The target is the BrnT family toxin from Desulfomonile tiedjei.

Target sequence: MRYVLQDAVFTWDANKAETNLREHSVSFEEACEVFFDPLYEMIEDDSVEGEQRWDFIGYSKANRALFVVGAEQEDDAWRIISARELEKKERLRYEEKDDT

Starting minibinder sequence: NEAIEKIIAELRREFKRILALVKEAKRAGDRKAYRYYREELREVYWELLEYMVLLRRVNAAEAALQ

Predicted structure:
Amino acid sequence: MRYVLQDAVFTWDANKAETNLREHSVSFEEACEVFFDPLYEMIEDDSVEGEQRWDFIGYSKANRALFVVGAEQEDDAWRIISARELEKKERLRYEEKDDT
Amino acid sequence: NEAIEKIIAELRREFKRILALVKEAKRAGDRKAYRYYREELREVYWELLEYMVLLRRVNAAEAALQ
């Protein structure tokens, strides 16, 4: 699956996207919107050896605070691996973080 | 295109204004205001990106005609 949003390129496994929507109620299309939250947070994810993953935290257009796992691809494209809504405690912690 | 560039400049100014409000709300511990201004900031940023994409495509189309 190839998806373009604001001229940025995103890719994902279509079956994984369906499973993620069913289990977490988050579409990968909505997950991509986090990349356009001007205050999103990006954290190195070392959970998988051999592939550099990143955790993104930010808000969708629907104002949902999301946790998105992605991997950088060639030409500045991003592969979406998983997405879920933040739990209430996670959201509060994110909102209180120093943004400097 | 000068019209698009002027809109972008206005949106950049609005972005900076709202960003200051986000930072002020965060310093004050005002979570309701913080969430409100974060939403406003994101809406302005999204609009800014749409105009920047439009400008890039218009410029590319003009270059292709020359």

Every structure and effect described here comes from computation, not measurement.

## Variant 1

Predicted binding strength for Lys26→Tyr/Arg57→Tyr is lower than for the starting sequence, which remains the working design. Lys26, in the binder's first helix, hydrogen-bonds to the backbone of target Lys97, while Arg57, in its second, forms a salt bridge with target Asp7. The variant cannot be placed reliably, but losing positive charge beside acidic parts of the target is a plausible cost.

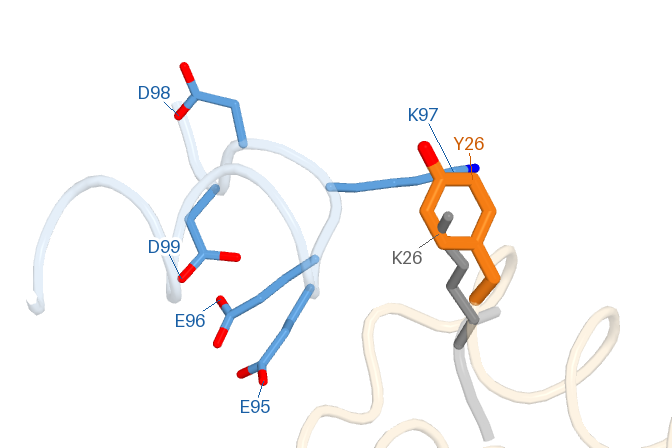
Lys26→Tyr near target Glu96 and Lys97, with the old side chain gray, the new one orange and target residues blue. Only one of the repeated predictions is pictured each time, with dashes for its possible hydrogen bonds; the discussion ignores those that don't recur across predictions.

## Variant 2

Once Arg35→Glu/Arg38→Lys/Glu50→Asp/Arg57→Pro is introduced into the second helix, the modelled interaction weakens. The three arginines originally form salt bridges with target Glu95, Asp37 and Asp7, respectively. Glu35 may repel the target's Glu95 and proline may disrupt the helix, but with no dependable structure, the four mutations cannot be disentangled.

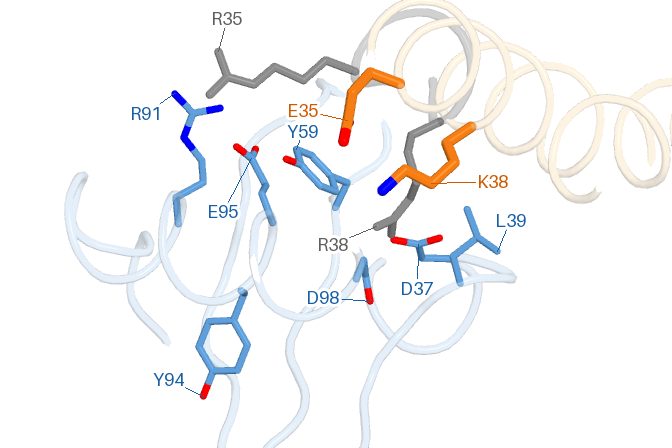
Arg38→Lys/Arg35→Glu with target Asp37, Tyr94 and Glu95.

## Variant 3

The Trp46→Met/Val53→Ile variant is predicted to be a weaker binder than the working design. Midway along the second helix, Trp46 lies against target Leu5, Gln6, Glu33, Phe36 and Lys61, and Val53 meets target Gln6 and Asp7. The new arrangement is uncertain. Methionine probably cannot cover the same surface as the broad indole ring, though either mutation could be responsible.

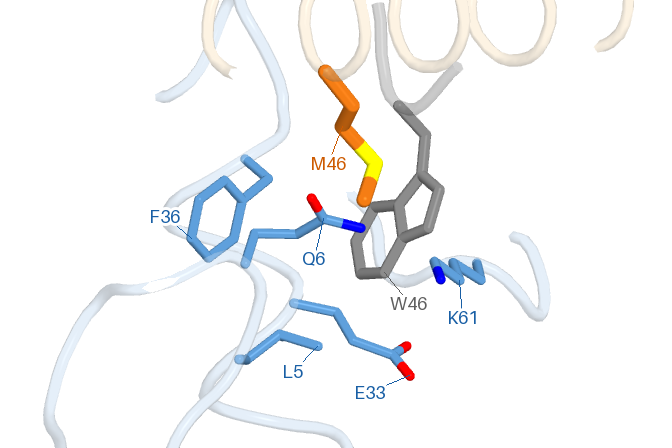
Trp46→Met among target Leu5, Gln6, Glu33, Phe36 and Lys61.

## Variant 4

The binder with Val53→Ile alone is expected to outbind the working design. Isoleucine touches target Gln6 and Asp7 as valine does, and its extra carbon may improve the fit. Binder Trp46 also gains a hydrogen bond to the backbone of target Phe36. This becomes the working design, and it points to methionine as the problem in variant 3.

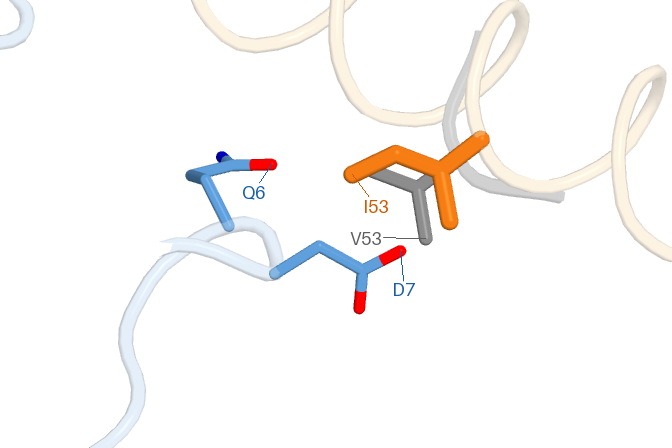
Val53→Ile beside target Gln6 and Asp7.

## Variant 5

The Glu50→Ser form is predicted to grip the target about as tightly as the working design. This second-helix glutamate only grazes target Gln6, whereas serine hydrogen-bonds to it. Binder Trp46 gains a backbone hydrogen bond with that glutamine but loses its bond to target Phe36. The changes may offset each other, and the mutation is set aside.

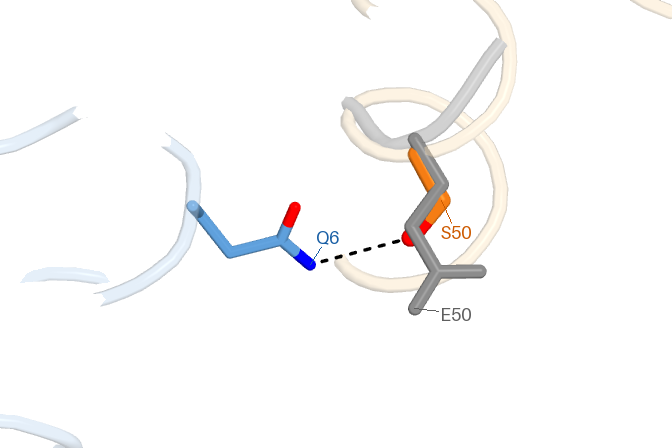
Glu50→Ser next to target Gln6.

## Variant 6

With Arg31→Met/Arg42→Asn installed in the second helix, the binder is computed to be inferior. Met31 gives up a salt bridge with target Glu96 and rests against target Glu95. Asn42 keeps the hydrogen bonds to target Ser60 and Asn63 but loses arginine's packing against target Asp37, Pro38 and Tyr59, probably because it is shorter. Either loss could matter.

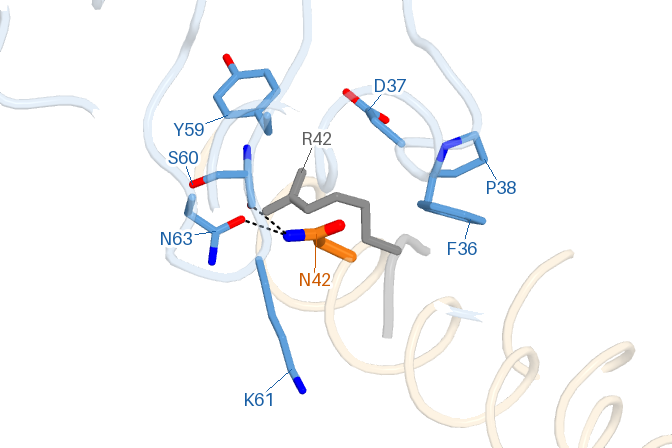
Arg42→Asn with target Asp37, Pro38, Tyr59, Ser60 and Asn63.

## Variant 7

Modelled binding strength for Arg31→Met/Trp46→Met is far lower than for the working design. No reliable bound arrangement emerges. The pair removes both the charge that pairs with target Glu96 and the ring lying against target Phe36. Variant 3 makes the lost tryptophan the likelier cause.

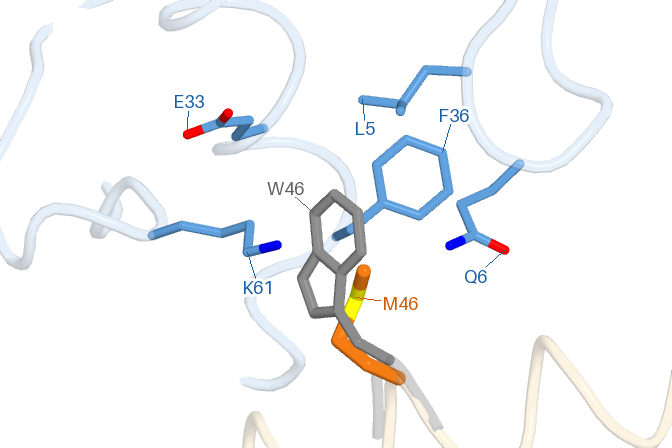
Trp46→Met with target Leu5, Gln6 and Phe36.

## Variant 8

Once Tyr45→His is introduced, the predicted interaction weakens. Tyr45, in the second helix, rests on target Phe36 and Pro38. Histidine keeps the proline contact but trades packing against the phenylalanine for a hydrogen bond to its backbone. Binder Arg42 also loses contact with target Asp37 and Pro38, and binder Trp46 loses its hydrogen bond, suggesting a looser fit locally.

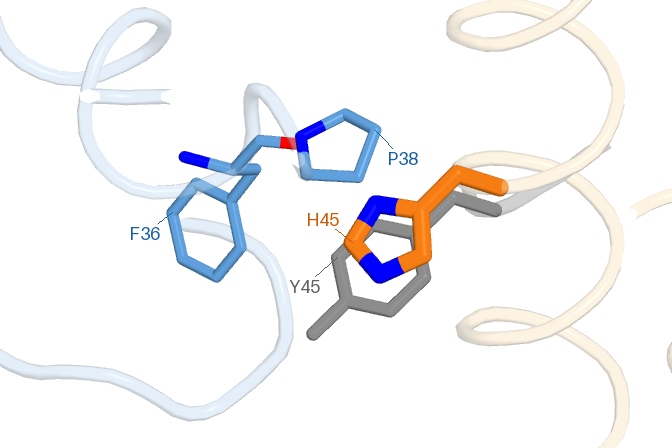
Tyr45→His beside target Phe36 and Pro38.

## Variant 9

The Lys26→Gln/Tyr45→His variant is essentially no different from the working design in predicted binding. Glutamine preserves lysine's hydrogen bond to the backbone of target Lys97, and His45 brings the same contact changes as before. Gln26 thus appears to offset the histidine's cost, although the contacts do not show how. The pair is not kept.

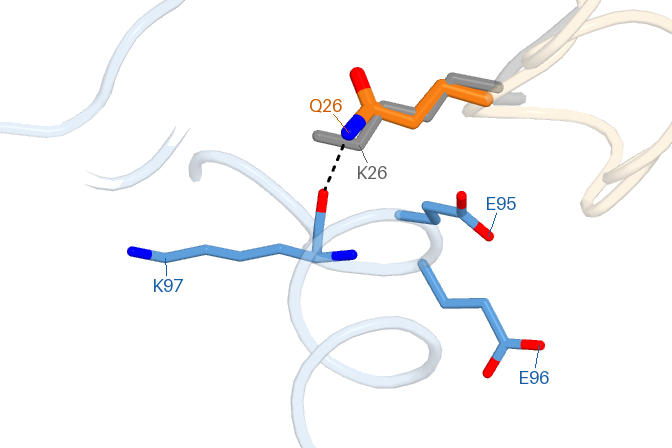
Lys26→Gln near target Glu95, Glu96 and Lys97.

## Variant 10

The binder with Leu49→Lys is expected to underperform the working design. Both side chains reach from the second helix to target Phe36, but a charged residue is probably a poorer partner for that nonpolar ring. Binder Arg42 and Trp46 also lose their hydrogen bonds to the target backbone.

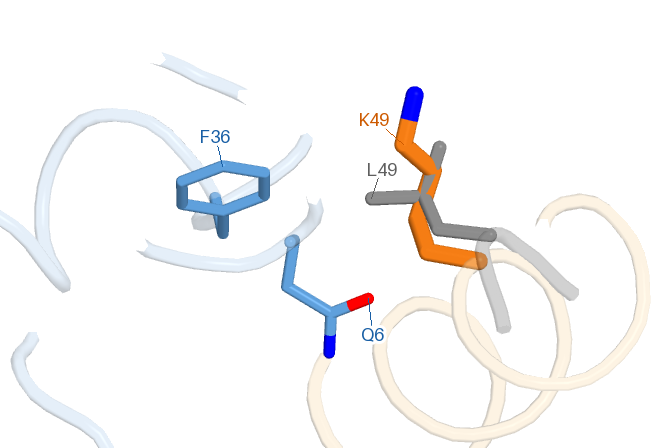
Leu49→Lys with target Gln6 and Phe36.

## Variant 11

The Arg12→Glu/Arg31→Met/Glu39→Ala/Arg42→Asn form holds the target about as tightly in the prediction and is not adopted. Binder position 12, in the first helix, has no lasting contact, and position 39, in the second, only brushes target Asn63 with either side chain. Met31 again lacks the salt bridge, and Asn42 makes only marginal contact. The two added mutations seem to cancel the loss in variant 6, for reasons the contacts leave unclear.

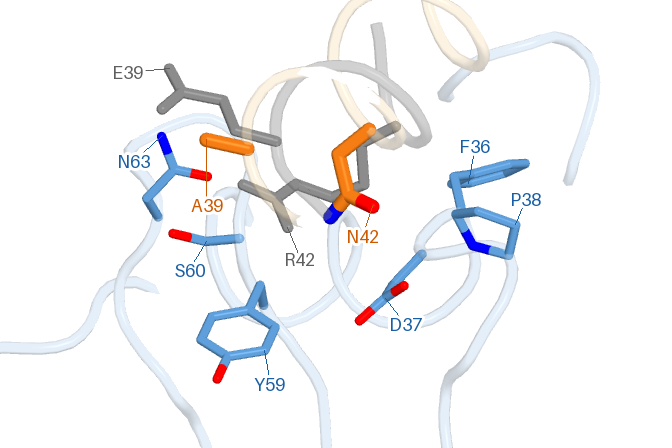
Arg42→Asn/Glu39→Ala near target Asp37, Pro38, Tyr59 and Asn63.

## Variant 12

With Arg31→Glu/Tyr34→Met/Arg56→Glu/Arg57→Glu installed along the second helix, the binder is predicted to be far inferior. The salt bridges to target Glu96 and Asp7 disappear, and binder Glu56 puts a negative charge close to that aspartate. Met34 retains tyrosine's contact with target Glu95. Charge reversal against an acidic surface is the likely explanation, though no single mutation is isolated.

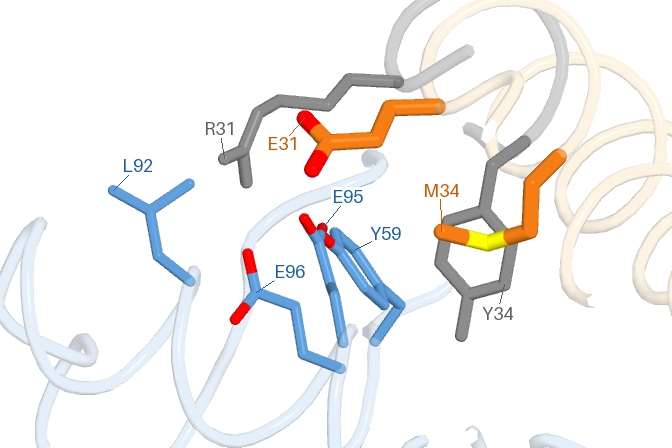
Arg31→Glu/Tyr34→Met with target Leu92, Glu95 and Glu96.

## Variant 13

Computed binding strength for Leu19→Trp is lower than for the working design. From the first helix, Leu19 sits against target Leu39, which tryptophan only skims despite its size. The bulky ring may fit poorly here, and a new hydrogen bond from binder Arg38 to the backbone of target Leu39 apparently does not compensate.

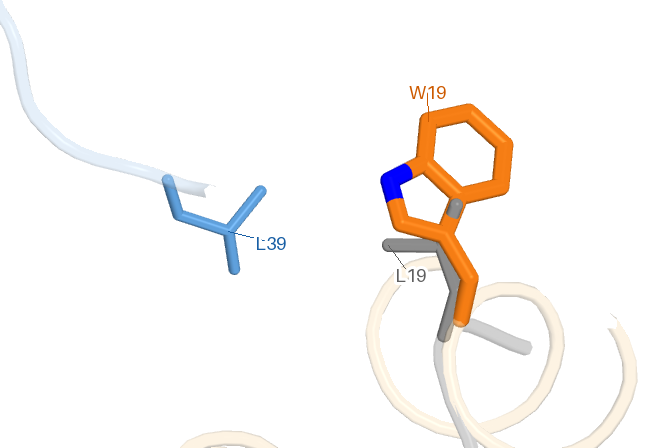
Leu19→Trp beside target Leu39.

## Variant 14

Once Arg31→Met/Glu43→Asn is introduced, the modelled interaction strengthens, and both mutations enter the working design. Met31 exchanges contacts with target Leu92 and Glu96 for one with target Glu95. Position 43, also in the second helix, has no persistent contact before or after. The contacts do not explain the gain. Removing a negative charge may balance the lost arginine, but neither mutation is tested alone.

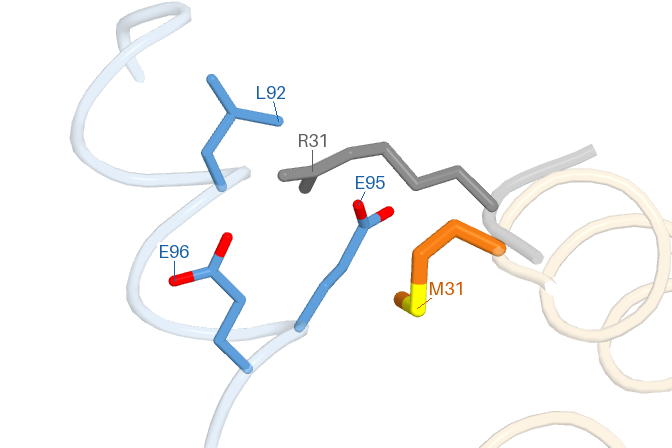
Arg31→Met near target Leu92, Glu95 and Glu96.

## Variant 15

The Tyr45→His variant of this new working design is predicted to be a weaker binder. The binder shifts on the target, and histidine finds no stable contact to replace tyrosine's packing against target Phe36 and Pro38. As in variant 8, the smaller ring seems insufficient when introduced alone.

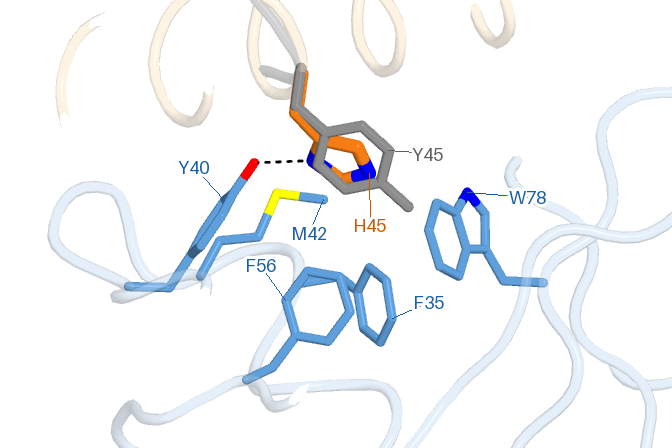
Tyr45→His, with the old binder overlaid on the new pose, and target Phe35, Tyr40, Met42, Phe56 and Trp78.

## Variant 16

The binder with Glu39→Ala/Trp46→Ala/Ile53→Thr/Arg56→Lys is expected to underperform the working design by a wide margin. Ala46 retains only a faint contact with target Gln6, Thr53 scarcely reaches target Asp7, and Lys56 fails to keep the salt bridge to that aspartate. Position 39 changes little. The loss probably reflects thinner contact along this stretch of helix.

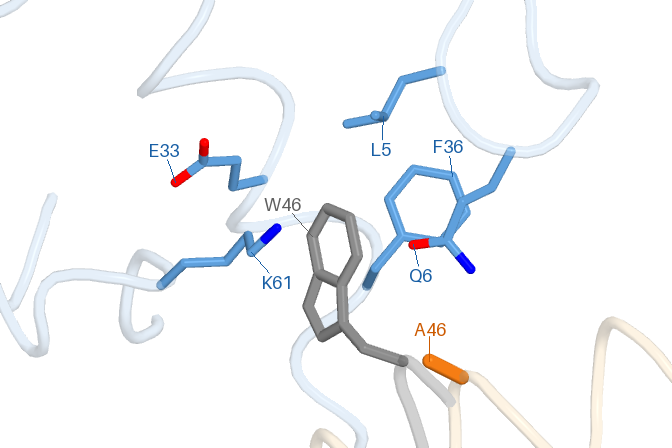
Trp46→Ala among target Leu5, Gln6, Glu33, Phe36 and Lys61.

## Variant 17

The Trp46→Met form is predicted to grip the target far less tightly. It has no trustworthy placement, as in both earlier variants carrying this mutation. Here the change is isolated, supporting the inference that the large, rigid indole anchors the binder between target Leu5, Phe36 and Lys61 in a way that flexible methionine cannot.

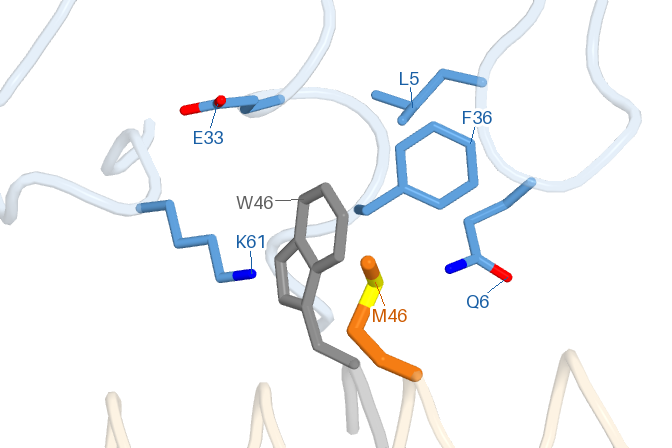
Trp46→Met beside target Leu5, Phe36 and Lys61.

## Variant 18

With Arg42→Tyr installed, the binder is computed to be roughly equivalent, so the working design stands. Tyrosine gives up hydrogen bonds to target Ser60 and Asn63, forms one to the backbone of target Glu33, and lies against target Phe36, Asp37, Ser60 and Lys61. One set of contacts appears to replace another of similar value.

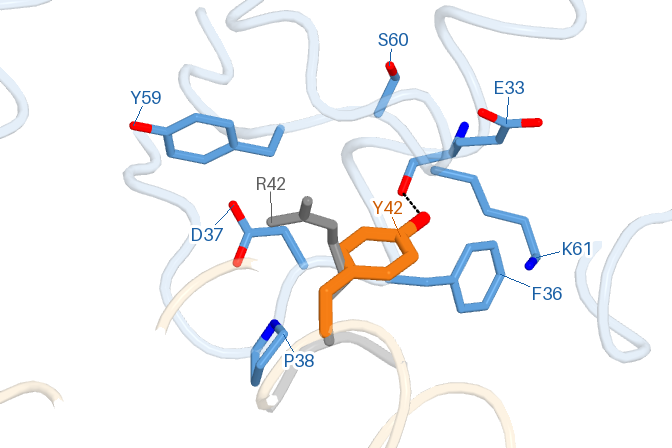
Arg42→Tyr with target Glu33, Phe36, Asp37, Ser60 and Lys61.

## Variant 19

Predicted binding strength for Arg42→Tyr/Tyr45→His/Glu50→Ser/Ala61→Leu is higher than for the working design, and all four mutations are kept. Tyr42 repeats its contacts from variant 18. His45 touches target Pro38 and hydrogen-bonds to the backbone of target Phe36, while Ser50 bonds to target Gln6. Leu61, late in the second helix, makes no consistent contact, just like alanine.

Individually, the first three mutations are neutral or unfavorable, and Leu61 is never tested alone. Tyr42 may supply the packing against target Phe36 that His45 gives up, but the gain can only be credited to the combination.

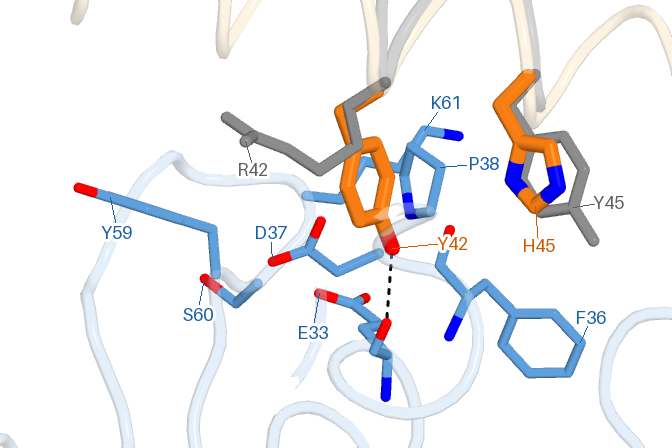
Arg42→Tyr/Tyr45→His with target Glu33, Phe36, Pro38 and Lys61.

## The resulting design

Variant 19 is the best design overall and is predicted, with a confidently modelled interface, to bind far better than the start. It carries Arg31→Met/Arg42→Tyr/Glu43→Asn/Tyr45→His/Glu50→Ser/Val53→Ile/Ala61→Leu.

Final sequence: NEAIEKIIAELRREFKRILALVKEAKRAGDMKAYRYYREELYNVHWELLSYMILLRRVNALEAALQ

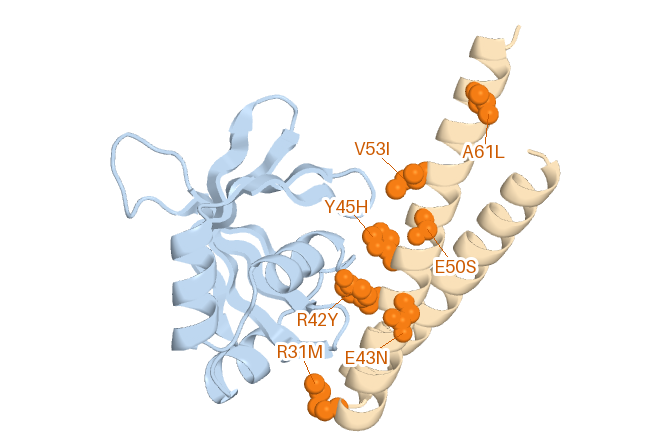
The final complex, with the target pale blue, the binder pale orange and side chains that differ from the start as orange spheres.

## What the target wants

The predictions favor an aromatic and nonpolar core, carried mainly by the binder's second helix, over target Phe36, Pro38 and Leu39. Trp46 is the binder's clearest requirement, supported by leucines at 19 and 49 and isoleucine at 53. Binder Phe15 and Leu41 also contribute contacts but are untested. Position 42 accepts arginine or tyrosine. Position 45 prefers tyrosine when changed alone, although histidine works alongside Tyr42, Ser50 and Leu61, and is tolerated with Gln26.

Around this core, the predictions favor positive side chains facing the target's acids: binder Lys26, Arg35, Arg38 and Arg57 pair with target Asp99, Glu95, Asp37 and Asp7, respectively. Not every salt bridge is needed, since Met31 serves well together with Asn43. The predictions disfavor shrinking Trp46, putting lysine at 49 or tryptophan at 19, and combinations that turn the binder's interface arginines into glutamates.